User: The target is a GIY-YIG nuclease family protein from Alphaproteobacteria: MAGNYVVLREEPAGFTVVLAGTSEDLSGARTKWRKAARDQSSTHVFTRLNVSRAVRVAEHDDLVAHYRPKVSSEAEA
The starting antibody Fv, numbered sequentially along each chain, is: VH: QVQLQQSGPGLVKPSQTLSLTCAISGDSITSYRRSWNWIRQSPSRGLEWLGRIYYDSSWKNDYALSVKSRITINPDTSKNQFSLQLNSVTPEDTAVYYCARFKTRRLGLSSIWGQGTLVTVSS VL: DIQMTQSPSSLSASVGDRVTITCRASQTIFIFLAWYQQKPGKAPKLLIYAGSNLESGVPSRFSGSGSGTDFTLTISSLQPEDFATYYCQQYFTTLTFGQGTKVEIK

Modelled complex:
Amino acid sequence: MAGNYVVLREEPAGFTVVLAGTSEDLSGARTKWRKAARDQSSTHVFTRLNVSRAVRVAEHDDLVAHYRPKVSSEAEA
Amino acid sequence: QVQLQQSGPGLVKPSQTLSLTCAISGDSITSYRRSWNWIRQSPSRGLEWLGRIYYDSSWKNDYALSVKSRITINPDTSKNQFSLQLNSVTPEDTAVYYCARFKTRRLGLSSIWGQGTLVTVSS
Amino acid sequence: DIQMTQSPSSLSASVGDRVTITCRASQTIFIFLAWYQQKPGKAPKLLIYAGSNLESGVPSRFSGSGSGTDFTLTISSLQPEDFATYYCQQYFTTLTFGQGTKVEIK
């Protein structure tokens, strides 16, 4: 199912956004989540189902602007 | 049993520096996954987080934007204490000041608060 | 900084009423929101963490819901000991409190 995701790393005093993205099929994004766990020591993934591509991209861009993920985080083209 | 004990003067003159100390018992200031915070409370603003320090390979700090230019929070590891210094105070800085330990783990939150110190900024 | 806006700023209710307080974050904090109760002269007491998890020893008439930017604290049947000021607080990146909601008994 389509949606937005964000990958977090737990810190001593809060959380860091490691990676954010969108996908037409969130089950296909797990490879990127495993890579973030391996490379960035991420600890949490949050997903939000979202069937509209325009809305997914807008929410993604807003999240990236506010939290500036550590890994390059681009929405679907 | 973790306890936080505050100390410091309750009256400060305008333009001077407000200084408070928080002593920690039952925990270590360098323990992982804790932050050591100052929060103040006034009738007009309610609870206002001022800032924190925590140890993660080195000392880190975060300060609220509203006070960032005037605040310093320092650890004293030998005494297991941390301090608040707020420069250039005005009567608007009159508040009850709390120190607090916040501990986040996965989704959870634990908070332990000092007893509170009323600080009045007045001539 | 993440701003937290509570509504209402104050309310009056009778014993037995259902009370609802809302909290809105200026950006998503996922589920990392806590609710506190504070009575005069005391430090705040944690009621709810992670949006909906009841802290040990807190009566079951307190509940929390929401995620993202919109959160709600509900007291299902207000008791005399529940008049207090209630604060939401995000703990995602730093810490930010809402401005508080004073609950007064009629």

Expert: All structures and binding outcomes here are computed predictions, not measurements.

User: Light F32 rests against target L8, F15 and F46. Does light F32->D improve or worsen binding?

Expert: It worsens predicted binding sharply, leaving no reliable pose. Burying a carboxylate among those hydrophobic side chains probably costs too much. The starting design remains the running best.

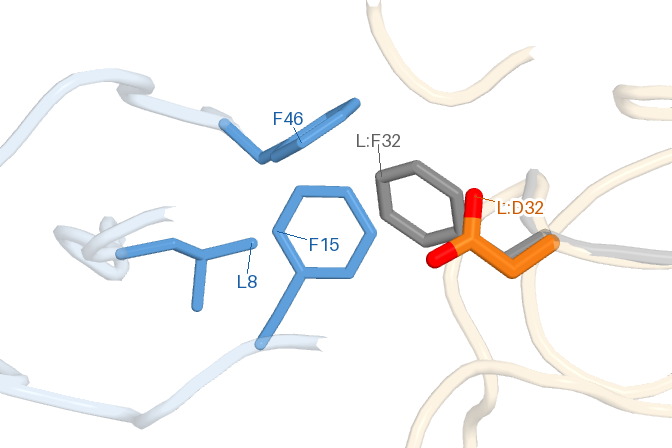
Light F32->D, overlaid on the earlier pose, with the old side chain gray, the new orange, and target L8, F15 and F46 blue. Only one of the repeated predictions is pictured each time, with dashes for its possible hydrogen bonds; the text goes by what most predictions agree on, which may be fewer bonds.

User: Heavy T104 grazes target E10, E11 and P12. Does heavy T104->Y leave binding intact?

Expert: Yes, predicted binding is essentially untouched. The tyrosine meets target A13, and heavy D56 no longer crowds the like-charged target E11, but neither seems to matter enough. The swap is not kept.

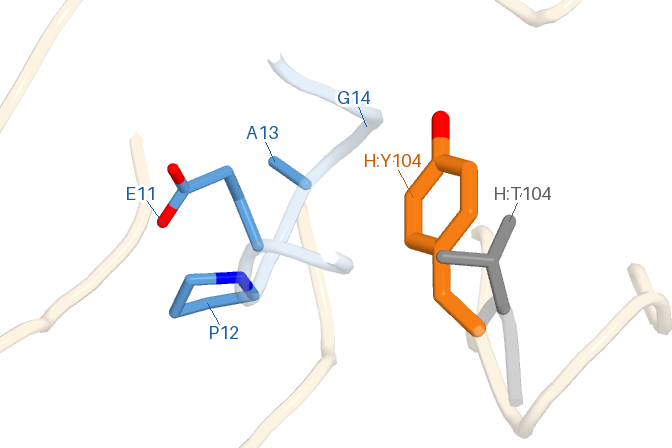
Heavy T104->Y beside target E11 through G14.

User: Light F30 lies on target V6, F46 and L63. Does light F30->R make the binder less effective?

Expert: Yes, far less in the prediction, so it is dropped. No dependable pose emerges, probably because this greasy patch cannot compensate a buried charge.

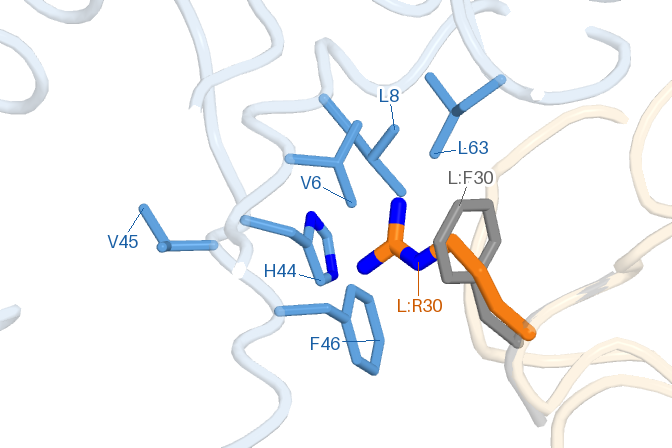
Light F30->R, overlaid on the earlier pose, near target V6, F46 and L63.

User: Heavy Y32 touches target P12, while light F30 and F32 cover that hydrophobic surface. Heavy Y32->R with light F30->L and F32->W: good idea or bad?

Expert: Bad idea; predicted binding drops. Heavy R32 finds no steady partner, light L30 trades target L63 for L8, and light W32 trades target F46 for H44. The fit may be poorer, but no single swap can be blamed.

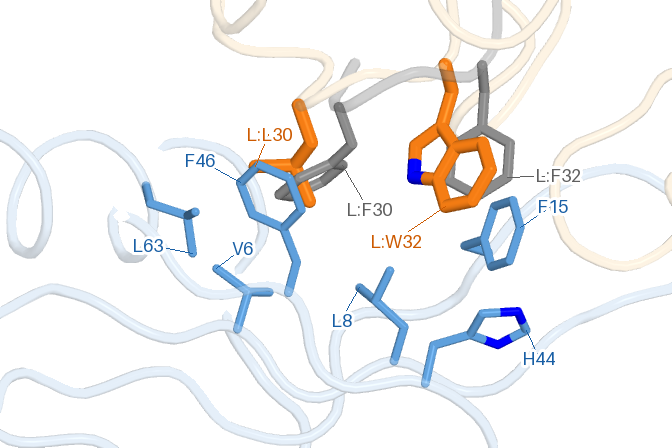
Light F30->L and F32->W among target L8, F15, H44, F46 and L63.

User: Heavy R52 touches target A13 and hydrogen-bonds to its backbone. Light F92 contacts target L8, F15, V17 and Y67, pairing backbones with F15. Is heavy R52->Y plus light F92->Y stronger or weaker than the running best?

Expert: Much weaker, as modelled, with no trustworthy pose. Burying a hydroxyl at light 92 could be costly, though this design cannot separate the swaps. Neither is kept.

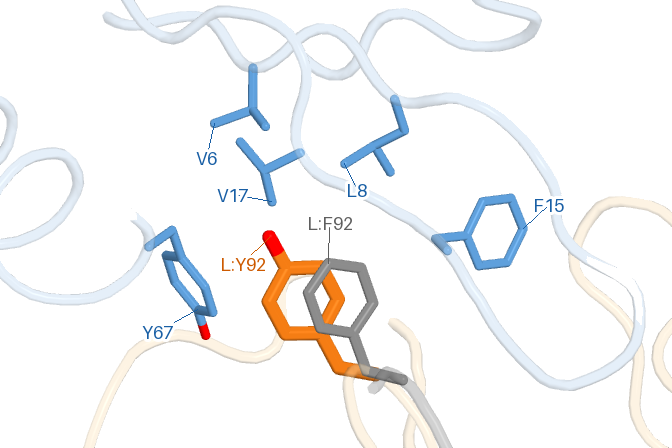
Light F92->Y near target L8, F15, V17 and Y67.

User: Heavy R33 forms a salt bridge with target E10. Does heavy R33->Q help or hurt?

Expert: It hurts predicted binding. Glutamine only brushes target E10 and P12, and being neutral, it cannot replace the charge pairing, which likely explains the loss. The arginine stays.

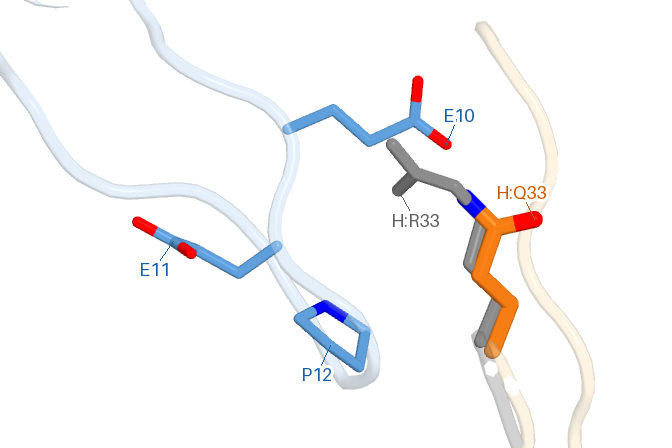
Heavy R33->Q beside target E10, E11 and P12.

User: Back to heavy R52, on target A13, and light F92, on target L8, F15, V17 and Y67. Does binding survive heavy R52->W with light F92->I?

Expert: Yes, it is predicted to be about unchanged, so neither is adopted. Tryptophan touches target A13 without the hydrogen bond. Isoleucine keeps the backbone pairing with target F15 and contact with Y67, while light T28 gains target L63. Neither original side chain looks indispensable.

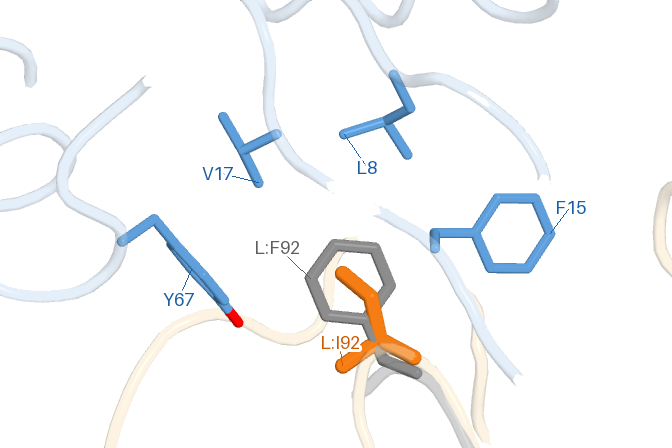
Light F92->I near target L8, F15, V17 and Y67.

User: Heavy R106 makes a backbone hydrogen bond to target E10, and light F32 covers target L8, F15 and F46. Do heavy R106->N and light F32->I weaken the binder?

Expert: No, predicted binding improves, making this the running best. Heavy N106 keeps the backbone bond and adds a hydrogen bond to target H44. Light I32 touches only target F15, but heavy L107 gains contacts with target F15 and H44 and a backbone bond to E10. Heavy D56 also stops crowding target E11. The smaller residues may together let CDR-H3 settle closer.

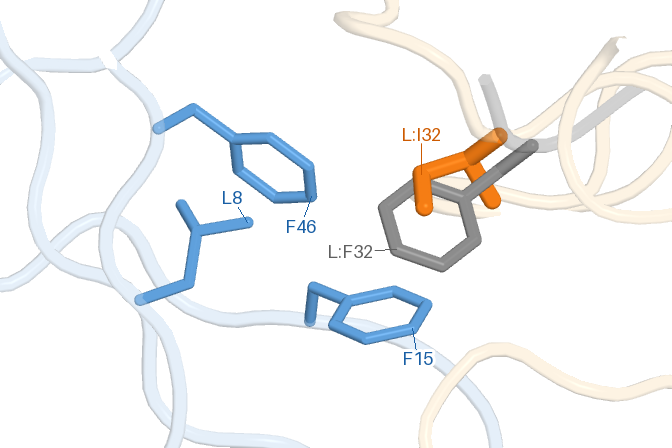
Light F32->I beside target L8, F15 and F46.

User: Heavy S110 has no steady target contact. Is heavy S110->R a good idea?

Expert: Neither good nor bad; predicted binding holds steady. Arginine finds no partner either, so the serine stays.

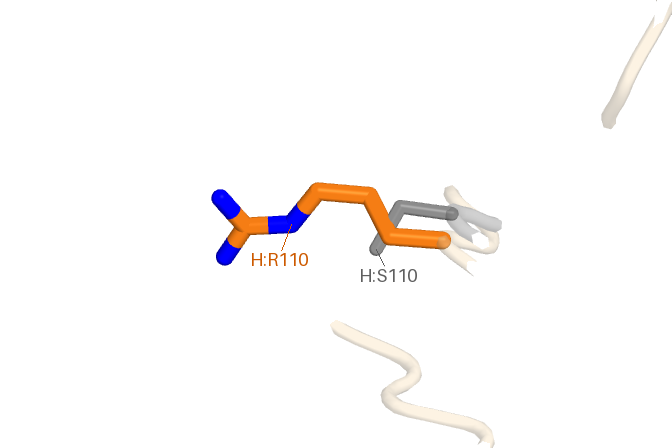
Heavy S110->R, with no target residue close enough to draw.

User: Heavy Y32 touches target P12, and heavy N106 bonds to target E10 and H44. Is heavy Y32->R with N106->F a stronger or weaker binder?

Expert: A far weaker one, by prediction. Heavy R32 again lacks a partner. Heavy F106 keeps the backbone bond to target E10 but loses the H44 bond, and heavy L107 loses its E10 bond. The ring may unsettle the loop, although heavy R32 could contribute.

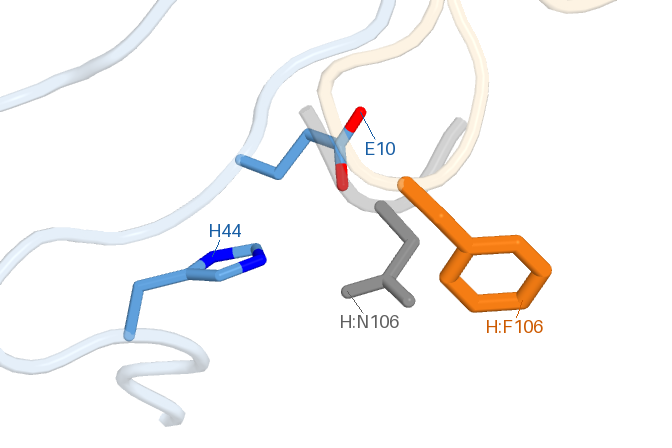
Heavy N106->F near target E10 and H44.

User: Heavy L107 sits against target F15, H44 and F46, with a backbone bond to E10. Does heavy L107->Y improve or worsen things?

Expert: It worsens modelled binding. Tyrosine keeps the packing but loses the backbone bond. Light T93 gains target Y67, while light F30 loses target L63. The larger ring probably shifts the fit, so leucine stays.

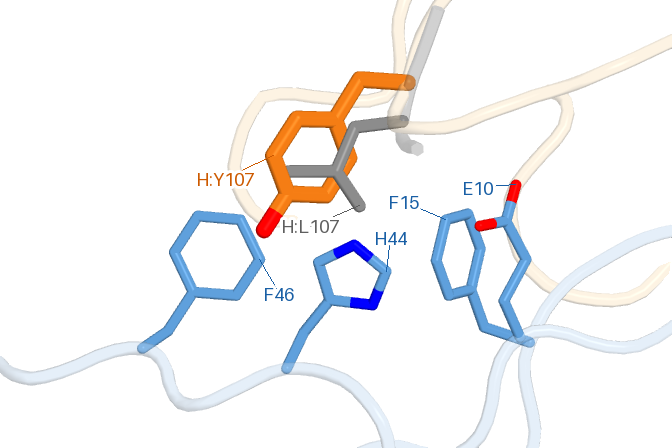
Heavy L107->Y among target E10, F15, H44 and F46.

User: Light Y91 skims target G14 and F15. Does light Y91->F leave binding intact?

Expert: No, it impairs predicted binding and is discarded. Phenylalanine packs against target F15, but light Q27 loses target Y67, hydrogen bond included, light F30 loses target L8, and heavy D56 crowds target E11 again. Why removing a hydroxyl reaches so far is unclear.

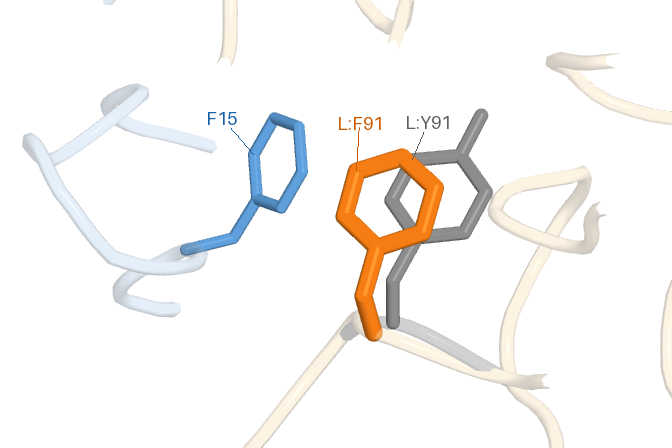
Light Y91->F beside target F15.

User: Heavy Y32 leans on target P12. Does heavy Y32->D make the binder less effective?

Expert: No, it is predicted to be about equally effective, and is not kept. Aspartate makes no lasting contact, suggesting that the ring's contact with target P12 contributes little.

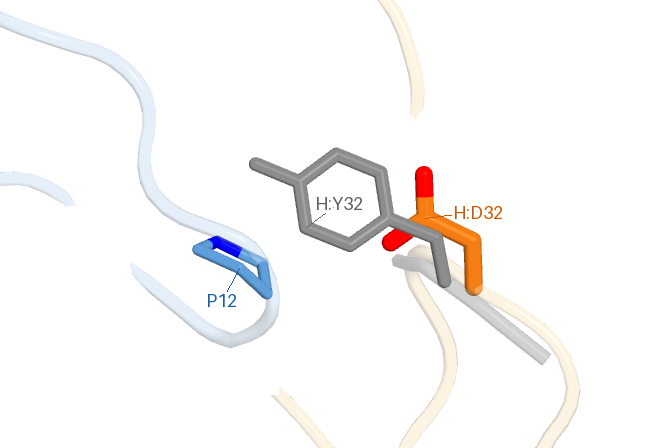
Heavy Y32->D near target P12.

User: Heavy R34 grazes target P12, light I29 grazes target Y67, and light I31 rests on target F46. Heavy R34->Y with light I29->V and I31->L: good idea or bad?

Expert: Bad idea; computed binding falls. Heavy Y34 has no steady contact, and both light residues keep their partners. The contacts do not explain the drop, and the running best stands.

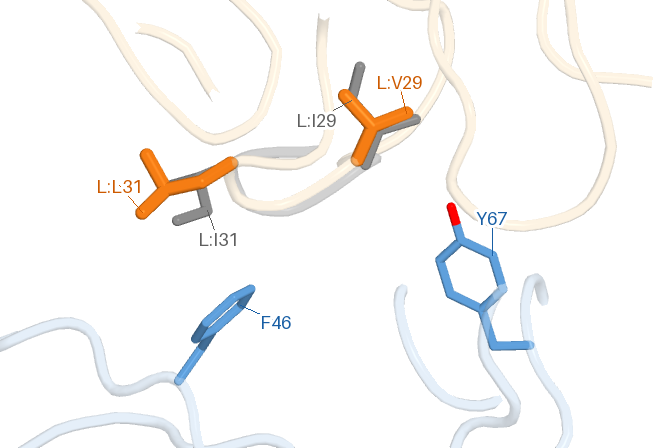
Light I31->L and I29->V near target F46 and Y67.

User: Heavy R34 and S35 skim target P12 and A13 respectively, while light N53 has no steady contact. Is heavy R34->I and S35->V with light N53->T stronger or weaker?

Expert: Stronger, as predicted, and it becomes the running best. Heavy V35 packs against target A13, heavy I34 and light T53 make no steady contact, and heavy Y32 leaves target P12. Valine plausibly suits this small nonpolar loop surface, but its effect is not isolated.

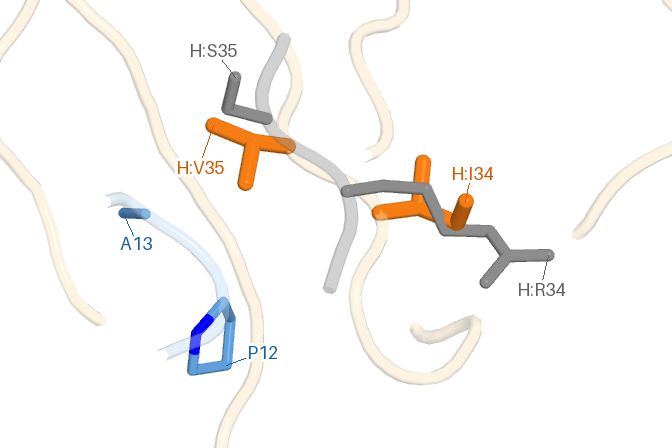
Heavy S35->V and R34->I near target P12 and A13.

User: Heavy V35 now meets target A13, and light Y91 grazes target G14 and F15. Do heavy V35->F and light Y91->F help or hurt?

Expert: They hurt predicted binding greatly. Heavy F35 reaches target P12 and A13, and light F91 still only grazes its neighbors, but heavy L107 loses its backbone bond to target E10. Light Y91->F is already unfavorable alone, and bulk at heavy 35 may compound that. Neither is kept.

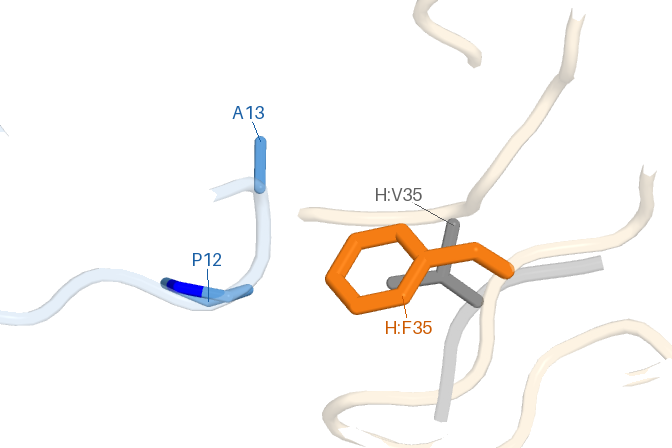
Heavy V35->F beside target P12 and A13.

User: Heavy R52 hydrogen-bonds to the backbone of target A13. Does heavy R52->Y alone preserve binding?

Expert: Yes, predicted binding barely moves, and arginine stays. Tyrosine touches target A13 without the bond, and heavy T104 gains target F15. This points to light F92->Y as the earlier pair's problem, though the background has changed.

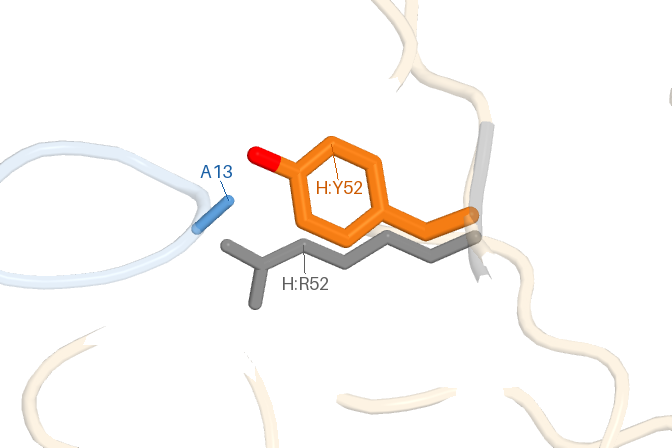
Heavy R52->Y beside target A13.

User: In the running best, heavy T104 hydrogen-bonds to the backbone of target P12. Does heavy T104->I make the binder less effective?

Expert: No, more effective in the prediction, so it becomes the running best. Isoleucine gives up that bond to pack against target E10 and F15. Light Y91 also closes on target F15, and heavy R33 regains its salt bridge with target E10. A branched hydrophobe seems to fill space that threonine leaves and that the earlier tyrosine, touching A13, misses.

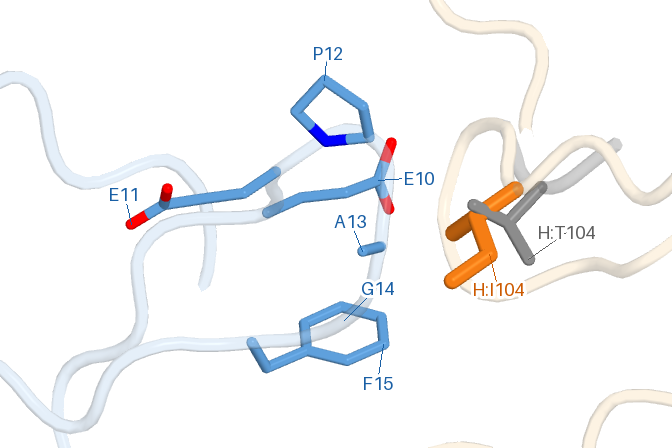
Heavy T104->I alongside target E10 through F15.

User: Which design is best overall?

Expert: That one, carrying heavy R34->I, S35->V, T104->I and R106->N with light F32->I and N53->T. It has a confidently modelled interface and is predicted to bind far better than the start.

Its sequence is: VH: QVQLQQSGPGLVKPSQTLSLTCAISGDSITSYRIVWNWIRQSPSRGLEWLGRIYYDSSWKNDYALSVKSRITINPDTSKNQFSLQLNSVTPEDTAVYYCARFKIRNLGLSSIWGQGTLVTVSS VL: DIQMTQSPSSLSASVGDRVTITCRASQTIFIILAWYQQKPGKAPKLLIYAGSTLESGVPSRFSGSGSGTDFTLTISSLQPEDFATYYCQQYFTTLTFGQGTKVEIK

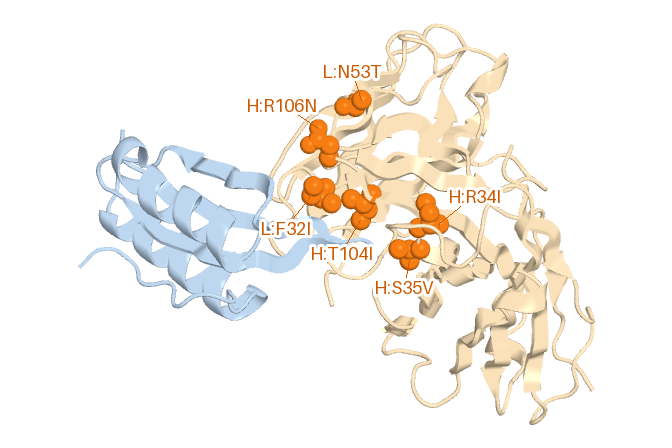
The final complex, with the target pale blue, the binder pale orange, and changed side chains as orange spheres.

User: What does this target want from a binder?

Expert: The predictions favor hydrophobic cover over target V6, L8, F15, V17, F46 and L63. That comes from phenylalanines at light 30 and 92 and aliphatic side chains at light 32 and heavy 104 and 107, supported by light I31 and Y91.

They also favor polar anchors around that patch: positive heavy R33 against target E10, backbone bonds from heavy 106 and 107 to E10, and small, polar heavy N106 against target H44. Light 92 pairs backbones with target F15, and light Q27 and T28 hold target Y67. Heavy V35, R52 and Y54 cover the target's P12 and A13 loop, with heavy 52 tolerating aromatics.

The predictions argue against charges at light 30 or 32, neutralizing heavy 33, and removing light Y91's hydroxyl. Less certainly, they disfavor a hydroxyl at light 92 and rings at heavy 35 or 106. Those rings, like tyrosine at heavy 107, appear in weaker designs that all lose heavy 107's backbone bond to target E10, so that bond looks worth protecting.